# Mutating an antibody Fv against a flavodoxin domain-containing protein

The target was a flavodoxin domain-containing protein from Gelidibacter japonicus.

Target sequence: MTKALVVYASFTGTTKEIAEILAADLREHQVEVLIRECTEVYPAEYLENDICVMATYTYGSDGALPEEAEDFFYDLQEVDLTGKIFGVLGVGRSDLR

Starting Fv, numbered sequentially along each chain: VH: QVQLVQSGAEVKKPGASVKVSCKASGYTFTHYYIHWVRQAPGQGLEWMGETYARSGRTTYNEKFKGKATMTRDTSTSTAYMELSSLRSEDTAVYYCTIRDVLTPGLKYWGQGTLVTVSS VL: DIVMTQTPLSLSVTPGQPASISCRSSQSLVKDNYPYFLEWYLQKPGQSPKLLIYKVSNRESGVPDRFSGSGSGTDFTLKISRVEAEDVGVYYCFQTYQKPHTFGQGTKLEIK

Computed backbone of the complex, before any changes:
């Protein structure tokens, strides 16, 4: 069975809600999905999955990432995701000034 | 070879503070989380918190918030834990230990630092 | 907080005989059969703890193959197929499923 790991970084819960919507859609397509907050998961866990998603929010006009998401992305550079489907979802917070 | 060398034993009076150091060698310091683990005399192990070495981001066990302050200095490959407002129940061996940022497991441990709080 | 309960708390074993240590968590540590979050440590007399097993069943480098881990959900086991004198010490299970991370209370292994 196809396996997916959706990792999210959320300060307000909106990104978690988006991750849950994606997971529900994947499950309707017979995908086994695990959702984890980025500080509660190891980057190498993506290697146990076929579909790898990082959902994060951004803020400011430059699309800045929260610190924990930046840390996770930095570490993820050491993980060989060759042959995996990897995607990043961004939720903008341009209405926060 | 990865090594963690901790500062020496400390004897303190109630109300004082202490800063325990943990110097890493043999690996790139920023590829680790530094964890602190407490062991009171004759007792088991208790996780206190962790620091991501690259950024300094720290997560505390709530039990130790306000008691412990965990920091690090990447230029010296050294982690620190400061204990404030010491009480007799803070008497314990304090270990530093590290985990690779990618995978689980506290692979390398310091030798431990005994902190004794006595009047 | 997840409570980790070890049984037995003390174990006396004749050299060459097997030993088994149980660790039970107050909550499941495995979601969707991903057993990432349970580790075993040995603290020999007068020494720092040492990692034996990570991710339930993976032996750390340098750990003899007489040590094995198994389990899922809330129930985990460390087995020593043939106990040797160097295996004396206190064994701890450790969960990293959620923070705060927590140890079991320890199992002291002694030689008869």
């Amino acid at each position: 069975m196809t396996k997916a790991l959706v990792v999210y970084a959320s300060f307000t819960g909106t990104t978690k809600e988006i991750a849950e919507i994606l997971a529900a859609d994947l499950r309707e397509h017979q995908v086994e999905v695990l959702i984890r907050e980025c500080t509660e998961v190891y980057p190498a866990e993506y290697l146990e999955n076929d579909i790898c998603v990082m959902a994060t929010y951004t803020y400011g006009s430059d699309g800045a990432l929260p610190e924990e998401a930046e840390d996770f992305f930095y570490d993820l550079q050491e993980v060989d995701l060759t042959g995996k489907i990897f995607g990043v979802l961004g939720v903008g917070r341009s209405d926060l000034r | 070879q990865v090594q963690l060398v901790q500062s020496g034993a400390e004897v303190k009076k109630p109300g004082a503070s202490v800063k325990v150091s943990c110097k890493a060698s043999g690996y790139t310091f920023t590829h680790y989380y530094i964890h602190w683990v407490r062991q009171a005399p004759g007792q088991g192990l208790e996780w206190m918190g962790e620091t991501y070495a690259r950024s300094g981001r720290t997560t505390y066990n709530e039990k130790f918030k306000g008691k412990a302050t965990m920091t690090r200095d990447t230029s010296t490959s050294t982690a620190y834990m400061e204990l404030s407002s010491l009480r007799s129940e803070d008497t314990a061996v304090y270990y530093c230990t590290i985990r690779d940022v990618l995978t689980p497991g506290l692979k390398y441990w310091g030798q431990g630092t005994l902190v004794t709080v006595s009047s | 907080d997840i409570v980790m309960t070890q049984t037995p708390l003390s174990l006396s074993v004749t050299p060459g005989q097997p030993a088994s240590i149980s660790c039970r968590s107050s909550q499941s540590l495995v979601k969707d059969n991903y057993p990432y979050f349970l580790e075993w440590y040995l603290q020999k007399p007068g020494q720092s703890p040492k990692l034996l097993i990570y991710k339930v069943s993976n032996r750390e480098s340098g750990v003899p193959d007489r040590f094995s881990g198994s389990g899922s959900g809330t129930d985990f086991t460390l087995k020593i197929s043939r106990v040797e004198a160097e295996d004396v010490g206190v064994y701890y299970c450790f969960q990293t499923y959620q923070k705060p991370h927590t140890f079991g209370q320890g199992t002291k292994l002694e030689i008869k």

All structures and binding outcomes here were predicted by computation, and none came from an assay.

## Heavy-chain arginines and light CDR1

Step 1 was heavy R99F, at a CDR3 arginine that lay against target Tyr42. Carrying R99F, the binder was predicted to attach far less firmly than the parent sequence, the best design so far. No reliable pose emerged, so the contacts offered no explanation.

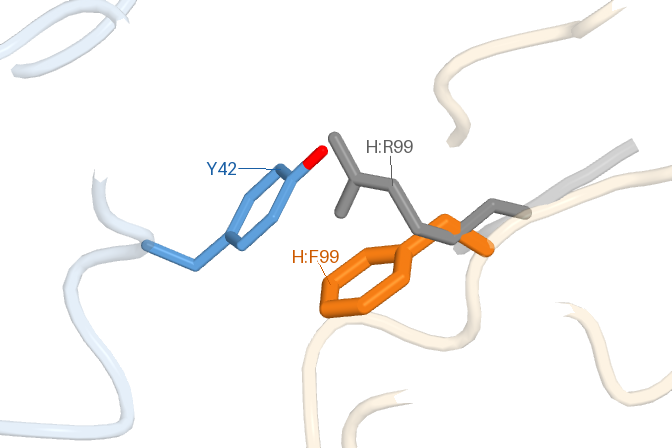
Heavy R99F beside target Tyr42, with the old side chain in gray, the new one in orange and target residues in blue. Dashes in these pictures mark polar contacts in a single prediction; the discussion ignores those that don't recur across predictions.

Step 2, heavy R54S, replaced a CDR2 arginine that formed a salt bridge with target Asp71 and rested on Tyr74. Computationally, this binder compared very unfavorably with the parent sequence. Its placement was uncertain, but a short, neutral serine could not have kept the salt bridge.

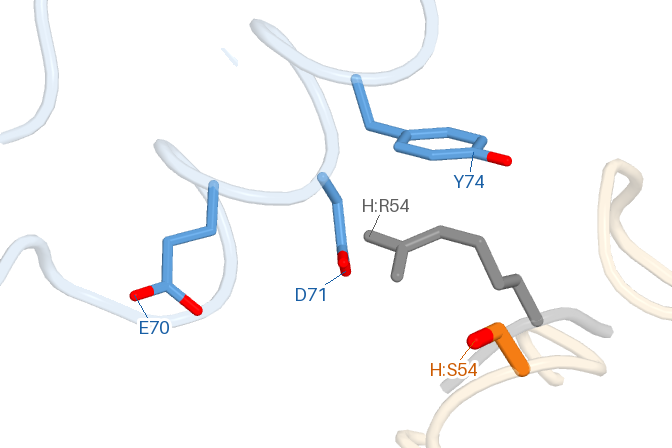
Heavy R54S laid onto the parent's pose, with target Glu70, Asp71 and Tyr74.

Step 3, light D32G, removed a CDR1 side chain that touched target Glu32. The predicted call was weaker binding than the parent's. The complex could not be modelled with confidence; glycine may have made the loop too flexible.

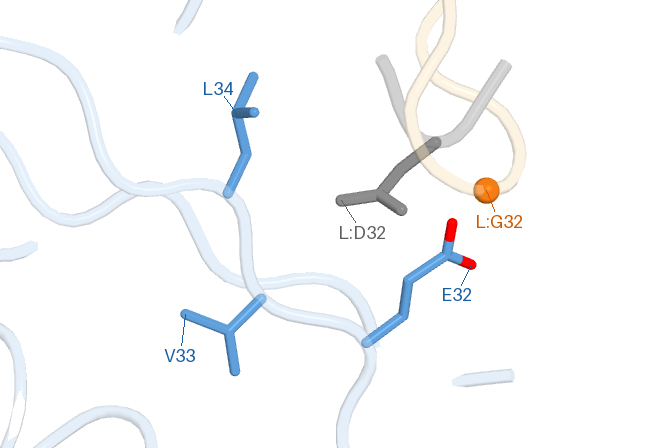
Light D32G with target Glu32, Val33 and Leu34.

## Heavy and light CDR3

Step 4, heavy V101K, changed a valine that sat against target Asp75. The variant's predicted affinity was seemingly higher, and it became the parent sequence. Lys101 formed a salt bridge with target Asp75 and also reached Glu78, so a long, positive side chain probably suited this acidic helix. Light Asn33 and Lys99 also gained backbone hydrogen bonds to target Lys3 and Glu40, respectively.

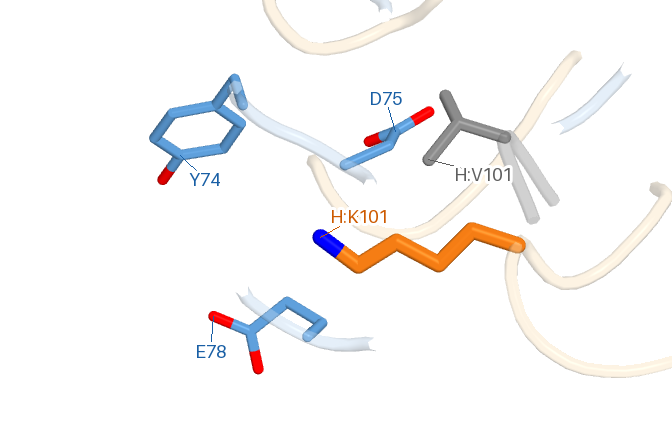
Heavy V101K with target Tyr74, Asp75 and Glu78.

Step 5 tried heavy R99F on the new parent, again replacing the arginine against target Tyr42. With this mutation, the binder was expected to hold less firmly. Phe99 still packed against that tyrosine, although light His101 no longer did. Packing alone apparently could not substitute for arginine, whose charge may matter near so acidic a surface.

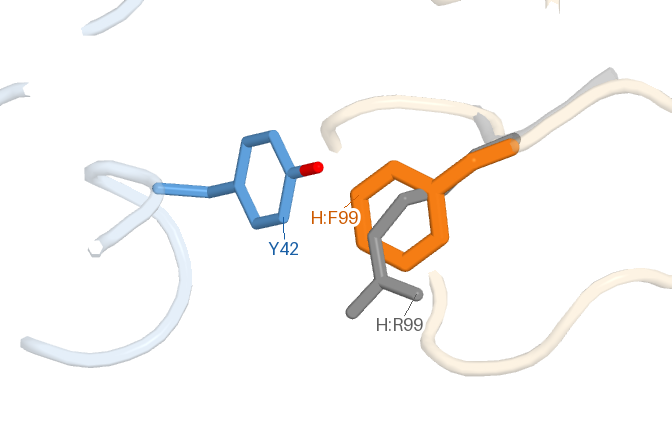
Heavy R99F with target Tyr42.

Step 6, light Y97W, enlarged a residue that leaned on target Arg36 and hydrogen-bonded to it through the backbone. In the computation, the variant bound less favorably than the parent sequence. Trp97 kept both interactions and added contact with target Leu34, while light Tyr34 shifted from target Glu48 toward Lys3. The local contacts did not explain the loss.

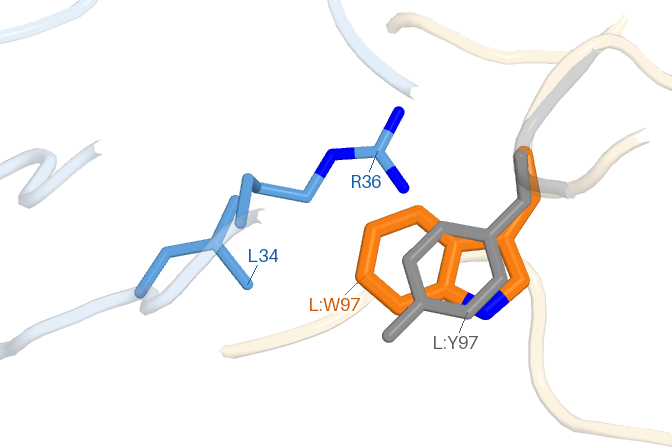
Light Y97W with target Leu34 and Arg36.

Step 7, light Y97F, took the hydroxyl off the same tyrosine beside target Arg36. Binding was again predicted to weaken. The backbone hydrogen bond survived, but packing on target Arg36 did not, and light Tyr34 shifted as before. Both replacements lacked the hydroxyl, suggesting that it helped, perhaps indirectly.

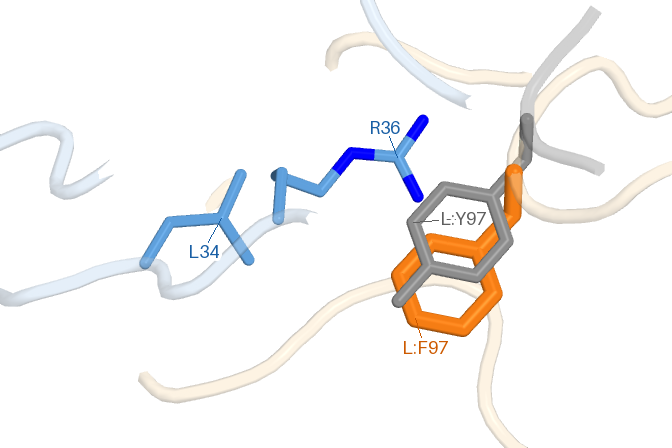
Light Y97F with target Leu34 and Arg36.

Step 8, heavy K101T, replaced the lysine that paired with target Asp75 and touched Glu78. The modelled affinity appeared far lower than the parent's, and no dependable pose was found. Like the original valine, threonine is short and uncharged, which supported the idea that this position needed reach and positive charge.

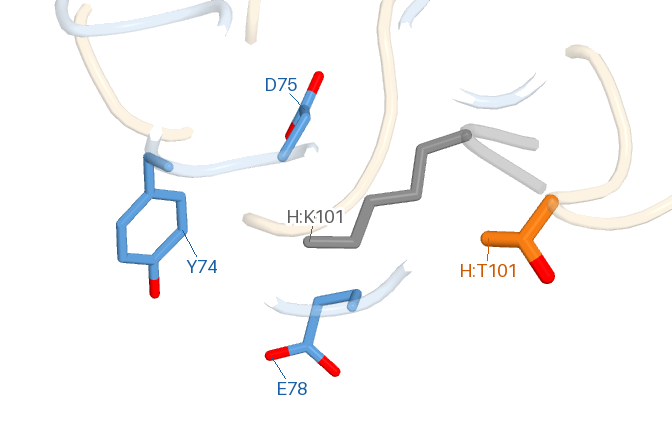
Heavy K101T laid onto the parent's pose, with target Tyr74, Asp75 and Glu78.

## Heavy CDR2 and the light-chain loops

Step 9, heavy R54W, returned to the arginine that contacted target Asp71 and Tyr74. Carrying R54W, the binder was predicted to attach less firmly. It docked differently, with Trp54 against target Ala44, Leu47, Glu78 and Val79 and hydrogen-bonded to the Glu78 backbone. Neither serine nor tryptophan could form the salt bridge, which may have helped hold the original orientation.

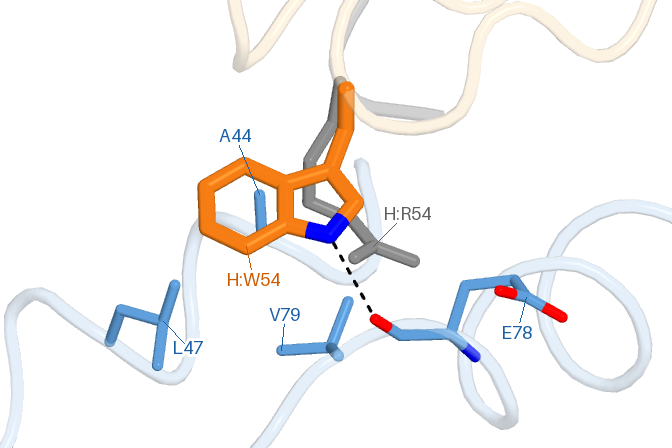
Heavy R54W with target Ala44, Leu47, Glu78 and Val79, the old binder laid onto the new pose.

Step 10, light Y34M, replaced a tyrosine that packed against target Leu34 and Glu48 and hydrogen-bonded to Asn49 and the Glu45 backbone. Computationally, this binder compared unfavorably with the parent sequence. Met34 touched target Lys3 and Leu34 but made neither hydrogen bond, and light Asn33 lost its bond to target Lys3. The site probably needed a polar tip as well as bulk.

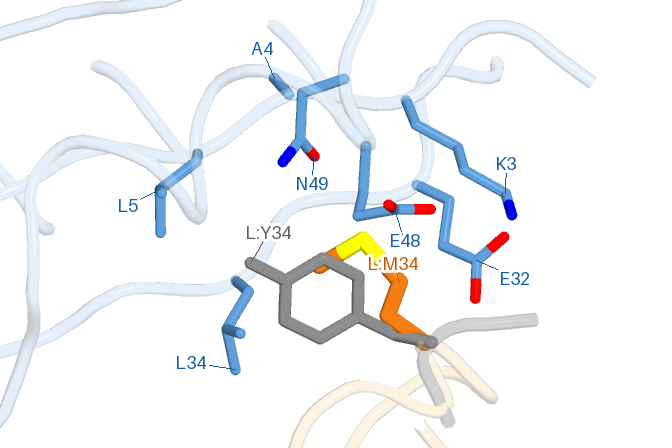
Light Y34M with target Lys3, Ala4, Leu5, Glu32, Leu34, Glu48 and Asn49.

Step 11, light T96N, altered a CDR3 threonine that only grazed target Arg36 and Glu40. The computed call was a weakening of binding. Asn96 merely brushed target Arg36 and Tyr42, while light Asn33 lost its hydrogen bonds to target Lys3 and Glu32. The cost may therefore have been indirect, through a shift in light CDR1.

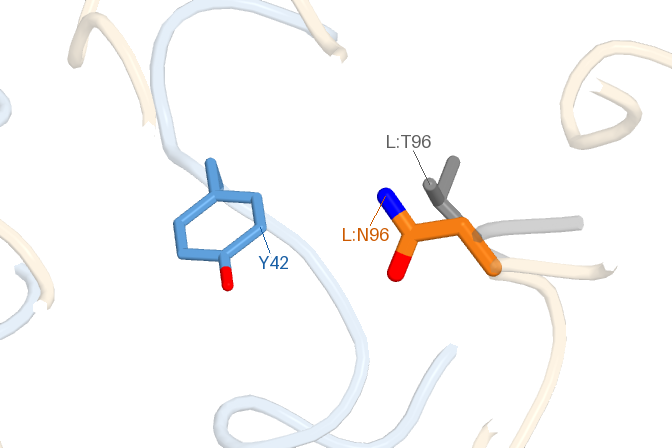
Light T96N with target Tyr42.

## Heavy-chain contacts with target Tyr42, Asp71 and Asp75

Step 12, heavy R99T, shortened the residue lying against target Tyr42. Predicted affinity seemed much lower than the parent's. Thr99 hydrogen-bonded to that tyrosine, but heavy Glu50 lost its own bond to it, and heavy Leu102 left target Glu78. Arginine had probably been supporting the surrounding contacts.

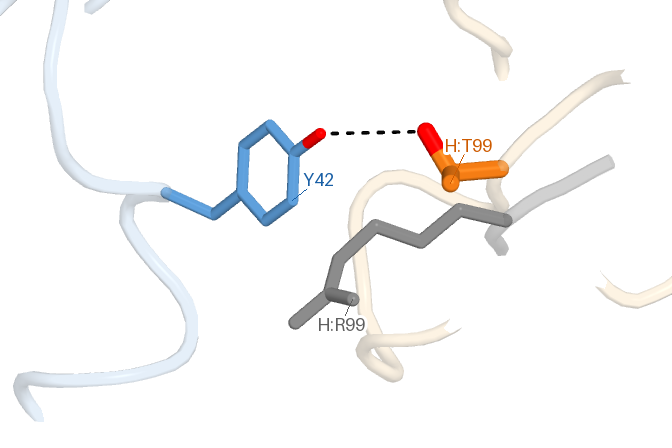
Heavy R99T with target Tyr42.

Step 13, heavy Y52R, changed a CDR2 tyrosine that rested on target Asp71 and Asp75 and hydrogen-bonded to the latter. With Y52R, the binder was expected to attach more firmly, and the mutation joined V101K in the parent sequence. Arg52 formed salt bridges with both aspartates and a hydrogen bond to the Asp71 backbone. Its broad, positive end likely matched these acids, a helical turn apart, better than a neutral hydroxyl had.

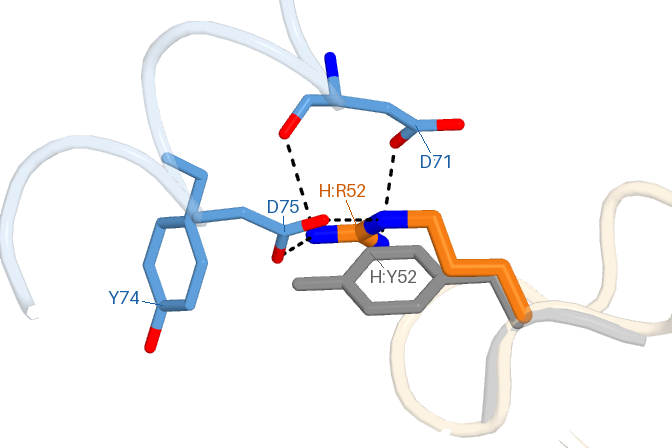
Heavy Y52R with target Asp71, Tyr74 and Asp75.

Step 14, heavy R99N, put an amide in place of the arginine on target Tyr42. In the computation, it bound far less favorably than the parent sequence. Asn99 scarcely reached the tyrosine, heavy Lys101 lost its salt bridge to target Asp75, and some light CDR1 packing disappeared. Every replacement tried here was neutral, so arginine's charge, perhaps with its length, seemed important.

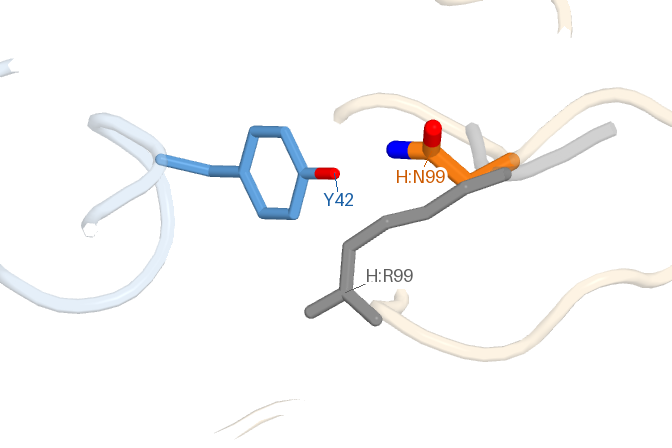
Heavy R99N with target Tyr42.

## Light-chain position 37

Step 15, light F37Y, added a hydroxyl to a CDR1 ring nestled against target Leu34, Arg36 and Glu45. The predicted call was improved binding, and the mutation was carried into the parent sequence. Tyr37 kept the packing on target Leu34 and Glu45 and hydrogen-bonded to Arg36 and Glu45. A hydroxyl can both donate and accept hydrogen bonds, which likely suited a spot between opposite charges.

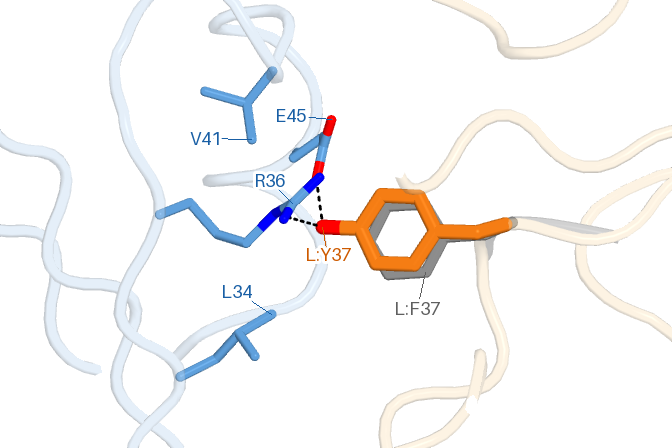
Light F37Y with target Leu34, Arg36, Val41 and Glu45.

Step 16, light Y37K, replaced the tyrosine that linked target Arg36 and Glu45 and lay on Leu34. The variant's modelled affinity was seemingly far lower. Lys37 formed a salt bridge with target Glu45, but brought its positive charge close to Arg36 and gave up the ring's packing. Repulsion and lost packing probably outweighed the new pairing.

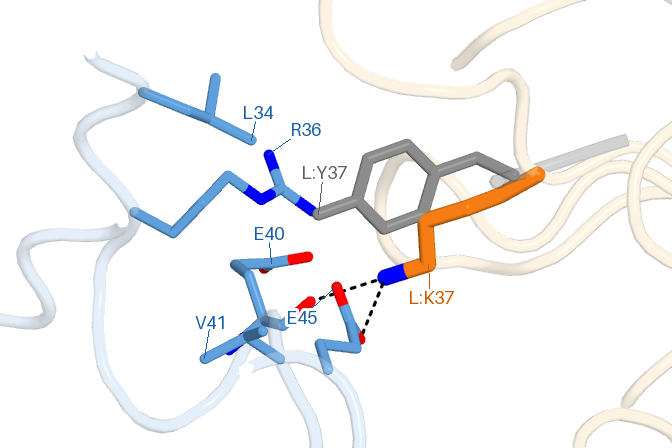
Light Y37K with target Leu34, Arg36, Glu40, Val41 and Glu45.

Step 17, light Y37Q, put a neutral amide in place of the same ring among target Leu34, Arg36 and Glu45. Carrying Y37Q, the binder was predicted to attach far less firmly than the parent sequence. Gln37 kept only a hydrogen bond to target Glu45, and neighboring light Tyr36 came away from target Glu45 and Glu48. With no charge clash to blame, the missing ring was the likely problem shared with lysine.

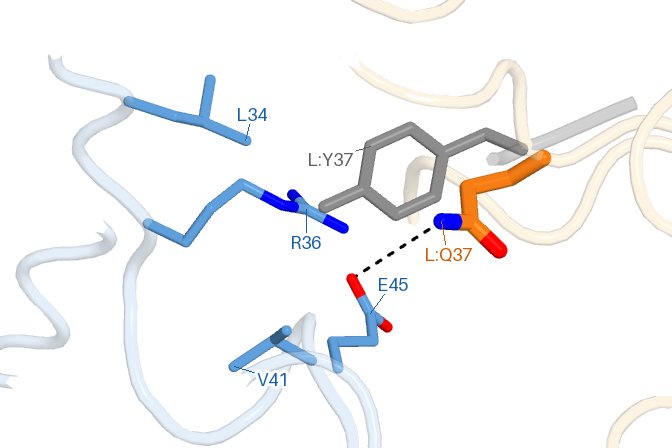
Light Y37Q with target Leu34, Arg36, Val41 and Glu45.

## The whole interface

The best design carried heavy Y52R/V101K and light F37Y. It was predicted to bind far better than the starting Fv, through a confidently modelled interface.

Final sequence: VH: QVQLVQSGAEVKKPGASVKVSCKASGYTFTHYYIHWVRQAPGQGLEWMGETRARSGRTTYNEKFKGKATMTRDTSTSTAYMELSSLRSEDTAVYYCTIRDKLTPGLKYWGQGTLVTVSS VL: DIVMTQTPLSLSVTPGQPASISCRSSQSLVKDNYPYYLEWYLQKPGQSPKLLIYKVSNRESGVPDRFSGSGSGTDFTLKISRVEAEDVGVYYCFQTYQKPHTFGQGTKLEIK

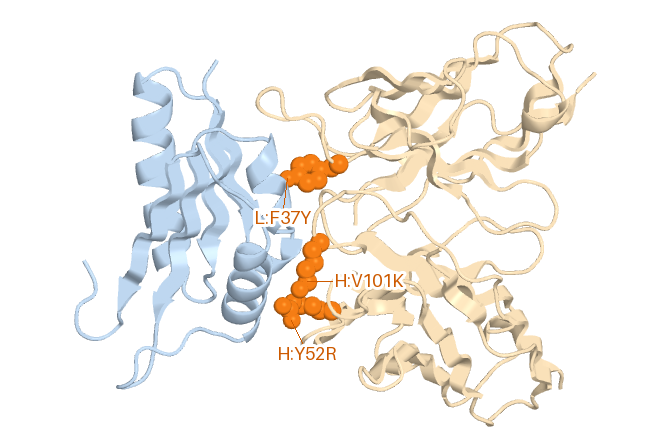
The final complex, with the target in pale blue, the binder in pale orange and the side chains that differ from the start as orange spheres.

On the target's acidic helix, the predictions favored long, positive side chains facing Asp71, Asp75 and Glu78: heavy Arg52 and Lys101, alongside the untested Arg57. They also favored keeping heavy Arg54, although it was not among the final model's contacts. At target Tyr42, which heavy Tyr33 and Glu50 also engaged, they preferred heavy Arg99 to every substitute tried.

On the light-chain side, the predictions favored tyrosines that combined packing with hydrogen bonding: Tyr37 between target Arg36 and Glu45, Tyr34 by target Leu34, Glu48 and Asn49, and Tyr97 against target Arg36. They disfavored neutral replacements for heavy Arg54, Arg99 and Lys101, a positive charge or loss of the ring at light position 37, and the changes tried at light Asp32 and Thr96, despite those residues' modest contacts.